User: I want to learn what makes a nanobody better against one target, starting with the surface it covers. The target is a minor tail protein, possibly one domain of it: MCWGRLGAGAGGWTPYTPTFTASGGGAALGNGLMDAEYTLNGDECHLRISFVAGSSTTFGTGGLRWGLPFTAAALPHASMFWAGSAMCSDTGLAYYPGMCRITGGVGYLVGISTTTAAGSTPTEWRPATPFTWATGDYASFGITYRIA
The starting nanobody, with both chains numbered sequentially as shown, is: QVQLVESGGGLVQPGGSLRLSCAASGSDVNFEYMGWYRQAPGKQRELVAHISYKGLADYADSVKGRFTISRDNAKNTVYLQMNSLKPEDTAVYYCNEVEFFSLDFDNPVINPDASWGQGTQVTVSS

Computed backbone of the complex, before any changes:
Amino acid sequence: MCWGRLGAGAGGWTPYTPTFTASGGGAALGNGLMDAEYTLNGDECHLRISFVAGSSTTFGTGGLRWGLPFTAAALPHASMFWAGSAMCSDTGLAYYPGMCRITGGVGYLVGISTTTAAGSTPTEWRPATPFTWATGDYASFGITYRIA
Amino acid sequence: QVQLVESGGGLVQPGGSLRLSCAASGSDVNFEYMGWYRQAPGKQRELVAHISYKGLADYADSVKGRFTISRDNAKNTVYLQMNSLKPEDTAVYYCNEVEFFSLDFDNPVINPDASWGQGTQVTVSS
Repeated sequence: MCWGRLGAGAGGWTPYTPTFTASGGGAALGNGLMDAEYTLNGDECHLRISFVAGSSTTFGTGGLRWGLPFTAAALPHASMFWAGSAMCSDTGLAYYPGMCRITGGVGYLVGISTTTAAGSTPTEWRPATPFTWATGDYASFGITYRIA
Repeated sequence: QVQLVESGGGLVQPGGSLRLSCAASGSDVNFEYMGWYRQAPGKQRELVAHISYKGLADYADSVKGRFTISRDNAKNTVYLQMNSLKPEDTAVYYCNEVEFFSLDFDNPVINPDASWGQGTQVTVSS
């Protein structure tokens, strides 16, 4: 039984490459770095993503999105989500601790900060939020969710 | 850049109906939440309805039961059916992406990066 599950959910982590997109289009990883991996326990996915913007990374418009290895299971209300941790940095200037979310039926996660330069209101990460993203800026995410 | 074009406004009597449309265009546009905002003269823009990509809708208390939001994902278009219109519904109506933290209507966040269309005027004349 256990022999036939090597490399998939049996304590091993599987690397993958998240897509990097924005809800209004125009985002591309370019020469940025993406280091991500998951492990499965049945339909439970444990996921880690690390991202560093490169000199040719573009951020587009709208909410920034990091692709999941599997589409998330449906949830019955638009405001429901799996919650995770995240942190991003305006490299050399400031750190923005926060969380990430995955809503039902989507194929991506979104970063959230509790503070911005303009105030304390929680905001989703966008090209100019929580800071204007640029070369060398980075983020890391950790989350558990149920796959579809 | 995303382009937003609102249409369908006009002058109606109280109790009348209008149907608004808004098309979002641009390369790779995929809004998780779309919604309708309105702005009366001298007032701040307020969110009146939103709808998720999966079709889950919600409404501000002031329009609940009278307005119905819908979307066509293939066309990146959102609609607002407005019934039982009142003079206090008089405003310029705009569509846009809706921030996740605005979904409860109590804390509407206007994203400074947002690109707005010209809007469509709705006038309810008593």
What does the binder meet there?

Expert: It covers a mixed surface. One edge of the target is small and flexible, S23 to G26. Another stretch, A74 to A78, is mostly nonpolar, with T103 to G105 nearby. F81, I112 and P122 offer greasy contacts, while R65, R101, R126 and E124 supply charge.

In the starting model, the binder's CDR1 (V29 to Y33) lies over S23 and G24 and reaches R101, where its E32 forms a salt bridge. CDR2 places K54 by G105 and L56 on H77 and A78. CDR3 brings F100 and F101 to the greasy patches, and E97 and E99 to R126. Both the complexes and the verdicts on binding here are computed from models, not measured, so real binding remains unknown.

User: Y33 is in CDR1, near target A78. For the first step, should the Y33F variant be predicted to bind worse than the starting design?

Expert: No, it is predicted to bind better, and it becomes the incumbent. Y33's side chain hydrogen-bonds to the backbone of A78. F33 gives that up and only lightly touches A78, R101 and T103, while the binder's L56 gains contact with P76. Perhaps the nonpolar ring is easier to bury than one carrying a hydroxyl, though the contacts alone don't settle it.

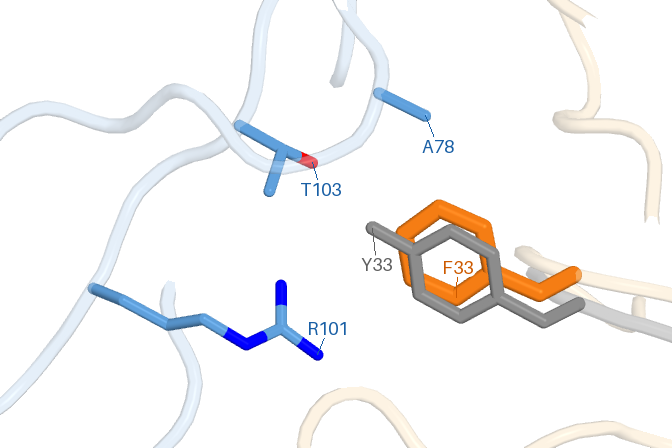
Y33F beside target residues A78, R101 and T103, with the old side chain gray, the new one orange and the target blue. The close-ups each come from a single predicted structure, whose polar contacts are dashed; only those that persist from model to model count as bonds in the text.

User: Next is S27D+D58I+F101L, touching CDR1, CDR2 and CDR3. Does this variant bind more tightly than the incumbent in the predictions?

Expert: No; predicted binding is far weaker, and the incumbent stays. S27 lightly touches G24 and G25, D58 lightly touches H77, and F101 sits against I112, P122, T123 and E124. The model finds no reliable placement for the variant, so its new contacts can't be read. Leucine is smaller than phenylalanine and has no ring, which may leave that CDR3 site underfilled, but the three substitutions can't be separated.

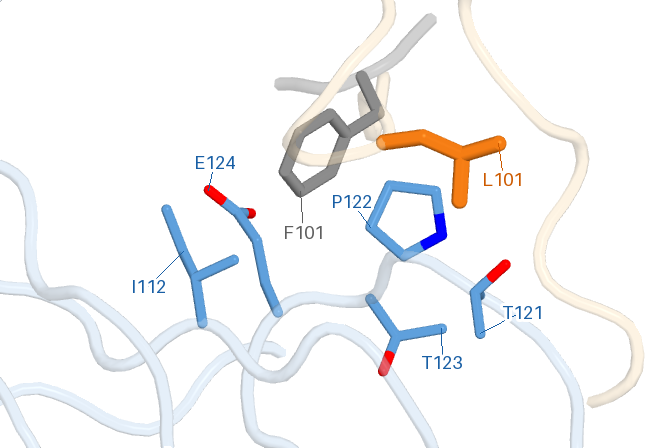
F101L, laid onto the earlier design's pose, near target residues I112, T121, P122, T123 and E124.

User: I'm wondering whether F100P+F101V, two neighbors in CDR3, makes this a weaker binder by prediction.

Expert: Yes, a much weaker one, so the incumbent is kept. F100 covers S79, F81, R101, T103 and E124, and F101 covers the I112 and P122 side. The step replaces both rings with smaller side chains, a likely loss of nonpolar contact. The variant's pose is too uncertain to show what replaces them, or which substitution matters more.

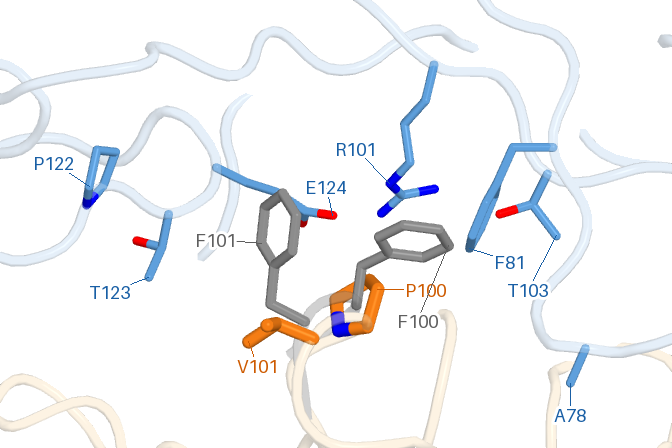
F100P+F101V near target residues A78, F81, R101, T103, P122, T123 and E124.

User: Now F100 changes by itself. What is the predicted binding consequence of F100N?

Expert: Strongly reduced binding; the incumbent holds. This step isolates the position. F100 lies across S79, F81, R101, T103 and E124, and asparagine is smaller, polar and ringless, so it probably makes a poor partner for F81. No dependable pose emerges, so that remains an inference.

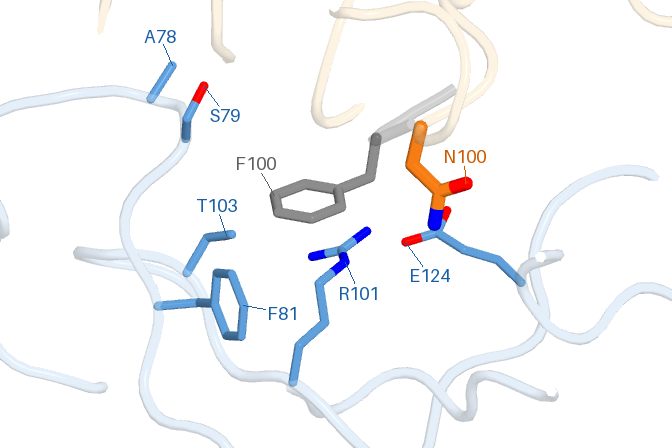
F100N, laid onto the earlier design's pose, near target residues A78, S79, F81, R101, T103 and E124.

User: Evaluate F33Y+F100P+N111Y, which restores the original CDR1 tyrosine and alters two CDR3 positions: better, worse or equivalent?

Expert: Worse, by a wide margin in the predictions, and the incumbent is unchanged. F33 has only light contacts, F100 has its broad ones, and N111 rests on R126. Proline is rigid and lacks the ring that covers F81, which may hurt, but no trustworthy pose is available and the step doesn't divide the blame.

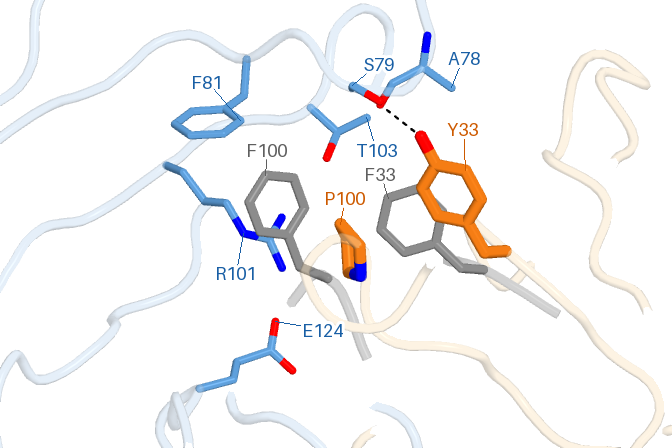
F100P and F33Y near target residues A78, S79, F81, R101, T103 and E124.

User: L56 in CDR2 sits on P76, H77 and A78. Is L56I alone likely to gain or lose affinity?

Expert: It is predicted to lose affinity, plainly but not drastically, so L56 stays in the incumbent. I56 still rests on H77 and A78 but no longer on P76. Both side chains are nonpolar and similar in size, so the different branching may simply cover P76 less well.

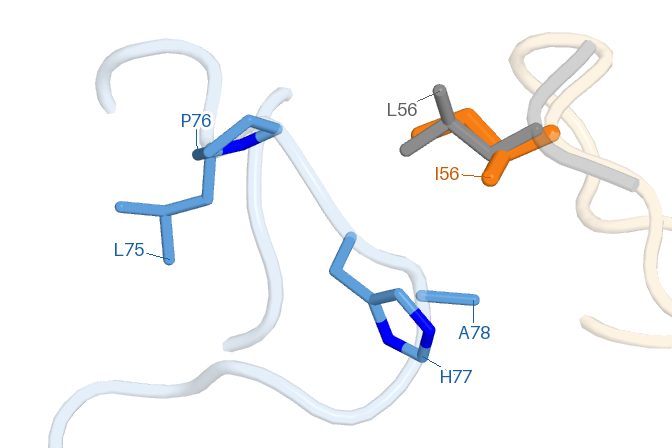
L56I near target residues L75, P76, H77 and A78.

User: Should N30V+F101N, one substitution in CDR1 and one in CDR3, be expected to bind worse than the incumbent?

Expert: Yes, far worse by prediction, and the incumbent remains. N30 bonds through its backbone to S23 and R65, while F101 fills the site by I112 and P122. Asparagine puts a polar group where a nonpolar ring was, a plausible cost. Without a confident pose, N30V's share stays unknown.

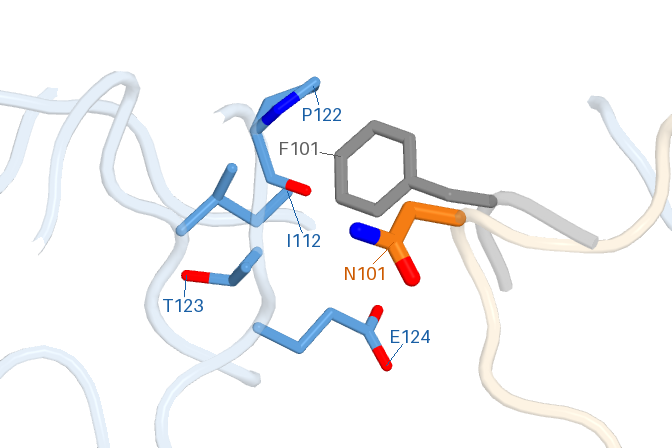
F101N, laid onto the earlier design's pose, near target residues I112, P122, T123 and E124.

User: With respect to the target, does F100P+N111Y bind more tightly than the incumbent? F33 is left alone this time.

Expert: No; binding is predicted to be far weaker, and the incumbent stands. F100's wide contact area and N111's contact with R126 are both disturbed, and the model can't place the result reliably. Keeping F33 therefore doesn't rescue this pair. Loss of the ring at 100 is again a reasonable suspect, though not an isolated one.

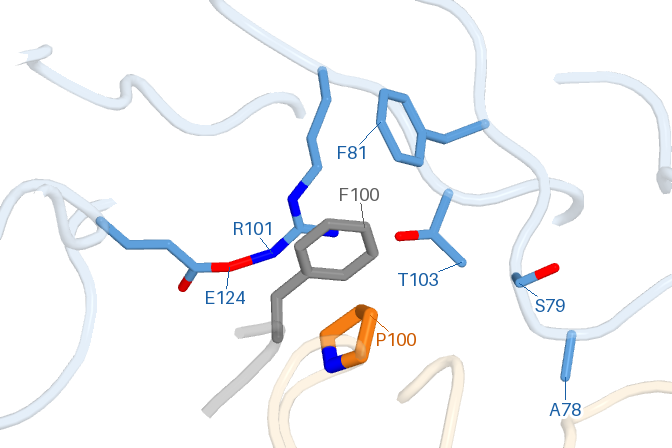
F100P near target residues A78, S79, F81, R101, T103 and E124.

User: Could you tell me whether L56W+F101R+L103I makes this a weaker predicted binder? It spans CDR2 and CDR3.

Expert: Yes, a far weaker one; the incumbent carries on. L56 sits on P76, H77 and A78, L103 on A78, and F101 on I112, P122, T123 and E124. Arginine brings charge to a site where a nonpolar ring had been, which may be costly. The pose is unreliable, and the bulky W56 could matter too.

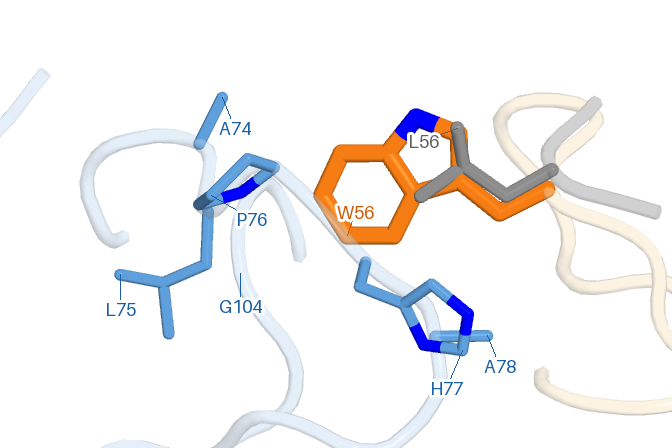
L56W near target residues A74, L75, P76, H77, A78 and G104.

User: K54Q+L56I changes two CDR2 positions, K54 being the one by G105. What does it do to predicted binding?

Expert: It enhances binding, and the pair becomes the new incumbent. K54 touches only G105. Q54 reaches A74, G104 and G105, and its side chain hydrogen-bonds to the backbones of L75 and G104. I56 covers P76, H77 and A78, as L56 did. Since L56I alone was predicted to be worse, K54Q probably supplies the gain in this setting, its polar, uncharged side chain suiting exposed backbone. The gain comes despite the loss of the salt bridge between the binder's E97 and the target's R126.

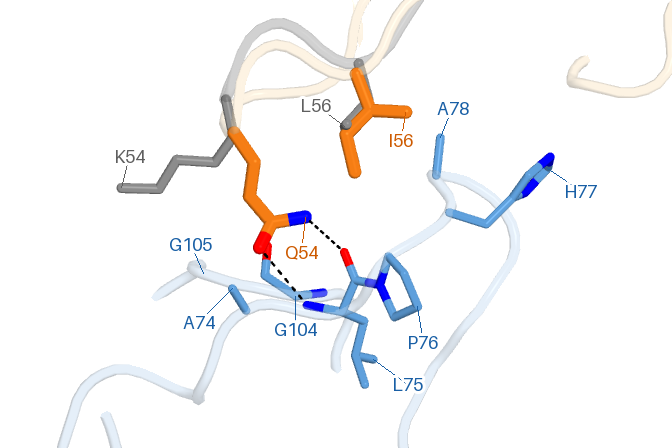
L56I+K54Q near target residues A74, L75, P76, H77, A78, G104 and G105.

User: Evaluate D28N+F100L+F101Y, from CDR1 and CDR3: better, worse or equivalent?

Expert: Worse, and by a large predicted margin, so the incumbent is retained. L100 keeps S79, F81 and R101 but loses T103 and E124. Y101 keeps only T123 of F101's four partners. N28 touches the target as lightly as D28 did. Elsewhere, the binder's E32 loses its hydrogen bond to Y108 and comes close to E124, a like charge. The shrunken CDR3 contact is a likely contributor, but the substitutions came together.

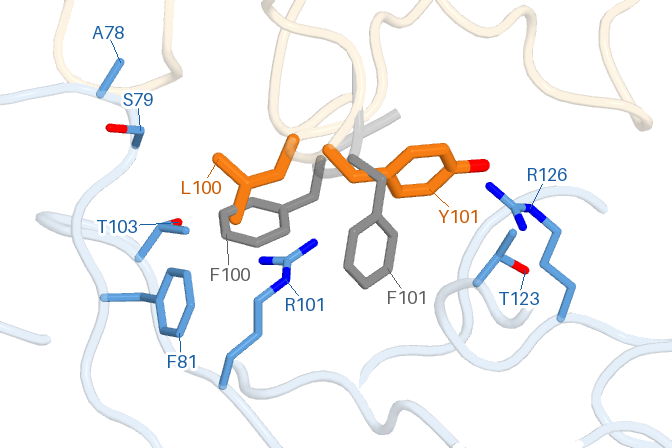
F100L+F101Y near target residues A78, S79, F81, R101, T103, T123 and R126.

User: Is V29L+F101W, in CDR1 and CDR3, likely to gain or lose affinity?

Expert: Likely to lose it, a plain predicted drop rather than a severe one, and the incumbent stays. L29 sits more firmly on G24 than V29 did. W101 stays near I112, P122, T123 and E124 but only grazes them, whereas F101 packs closely. The larger tryptophan may fit poorly there, although V29L isn't ruled out.

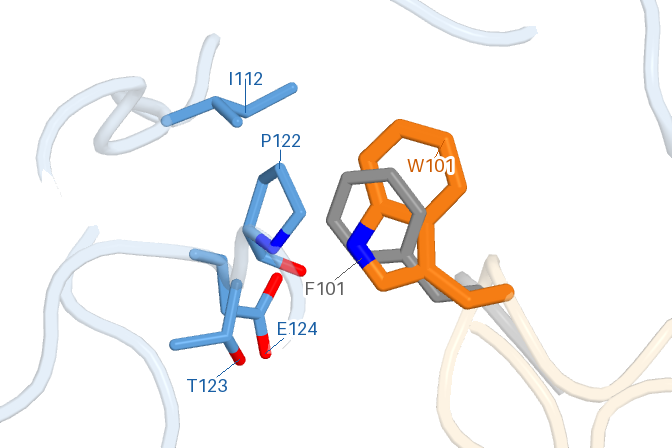
F101W near target residues I112, P122, T123 and E124.

User: Should D28G+N30D+F100Y, two CDR1 substitutions and one in CDR3, be predicted to bind worse than the incumbent?

Expert: No, it is predicted to bind better, and all three are carried forward. D30 keeps the backbone bonds to S23 and R65 and adds a salt bridge to R65, as opposite charges allow. Y100 keeps S79, F81, R101 and T103, loses E124, and gains a side-chain hydrogen bond to the backbone of S79. G28 touches the target as lightly as D28 did. The credit is shared, because nothing here separates the three.

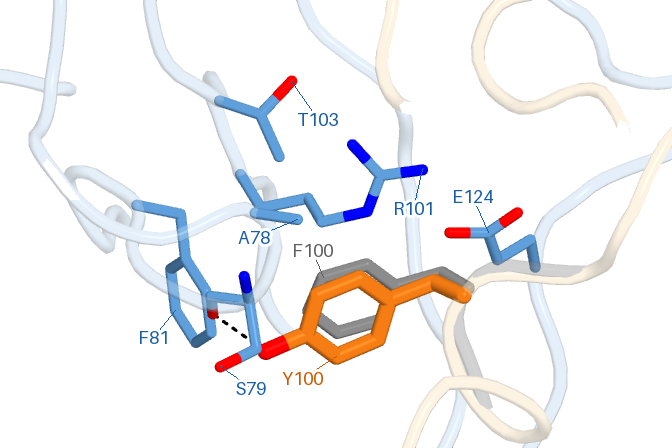
F100Y near target residues A78, S79, F81, R101, T103 and E124.

User: Does V29I+Y53R+Y100H bind more tightly than this incumbent, by prediction? Y53 is in CDR2, lightly touching G105 and V106.

Expert: No; binding is predicted to be far weaker, and the incumbent remains. I29 still sits on G24. H100 keeps its bond to S79 but loses T103. R53 lies close to the target's R65, so like charges may repel. Q54 also loses A74 and its bond to L75. Which substitution does the damage is unresolved.

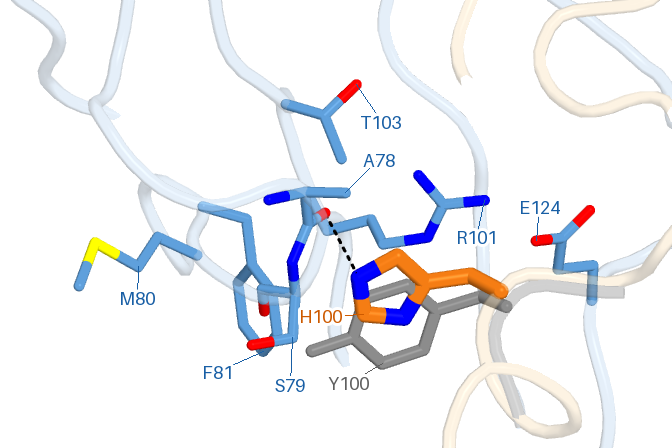
Y100H near target residues A78, S79, M80, F81, R101, T103 and E124.

User: I'd like to know whether D30T, alone in CDR1, makes this a weaker predicted binder.

Expert: Yes, far weaker; D30 stays in the incumbent. Threonine has no charge, so it can't keep the salt bridge to R65. That can't be the whole story, since uncharged N30 served earlier incumbents, and the variant's uncertain pose doesn't reveal the rest.

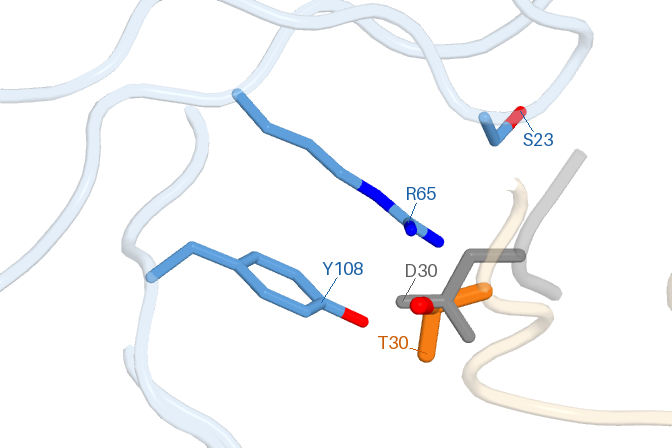
D30T near target residues S23, R65 and Y108.

User: Last, what is the predicted consequence of D30I+F33Y+F101V, two CDR1 substitutions and one in CDR3?

Expert: Strongly reduced binding, so the incumbent survives. D30 pairs with R65, F33 now sits on A78 and T103, and F101 fills the I112 and P122 site. Isoleucine can't replace the acid's charge, a probable loss, but the model gives no dependable pose and the three effects remain mixed.

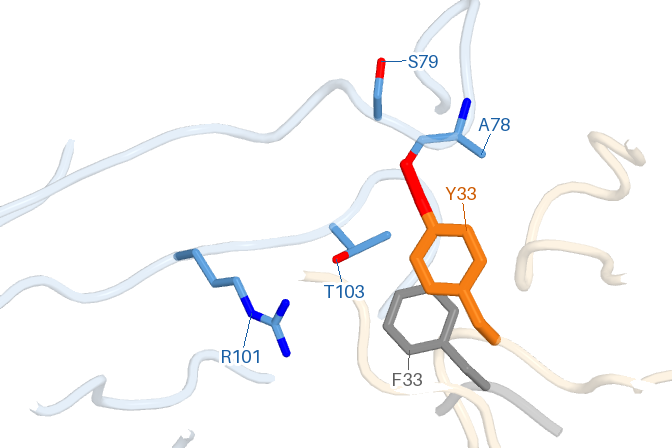
F33Y near target residues A78, S79, R101 and T103.

User: Which design is best overall?

Expert: The one set by D28G+N30D+F100Y, which also carries Y33F and K54Q+L56I. It is predicted to bind far better than the start: QVQLVESGGGLVQPGGSLRLSCAASGSGVDFEFMGWYRQAPGKQRELVAHISYQGIADYADSVKGRFTISRDNAKNTVYLQMNSLKPEDTAVYYCNEVEYFSLDFDNPVINPDASWGQGTQVTVSS

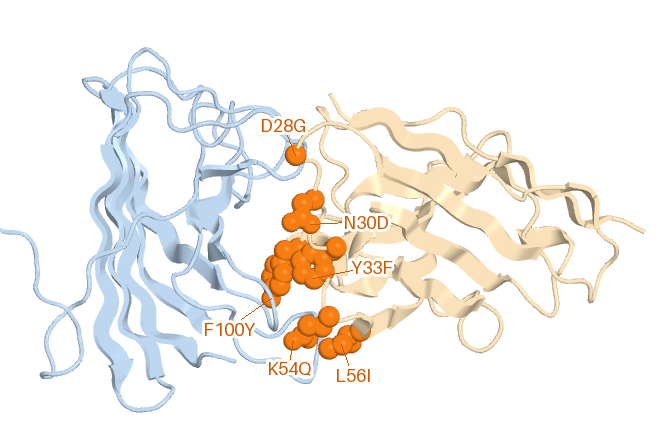
The whole final complex, with the target pale blue, the binder pale orange and the side chains that differ from the start shown as orange spheres.

User: So what does this target want from a binder?

Expert: The predictions favor aromatic side chains at the center of CDR3. At 100, tyrosine or phenylalanine suits S79, F81 and R101; asparagine fails alone, and proline, leucine and histidine fail in combinations. At 101, phenylalanine looks best against I112 and P122. Every replacement tried there loses, whether smaller, larger, polar or charged, though never in isolation.

In CDR1, they favor an acid at 30 facing R65, with threonine clearly poor, and phenylalanine over tyrosine at 33. E32 holds R101 in the final model, and E99 holds R126; neither was varied, so their importance is inferred from contacts alone.

In CDR2, glutamine at 54 suits the backbone around L75 and G105, paired with a nonpolar isoleucine at 56 over P76 to A78. That isoleucine is worth using with Q54, not with K54.

What to avoid is shrinking or charging the CDR3 aromatic pair and, more tentatively, placing positive charge at 53 near R65.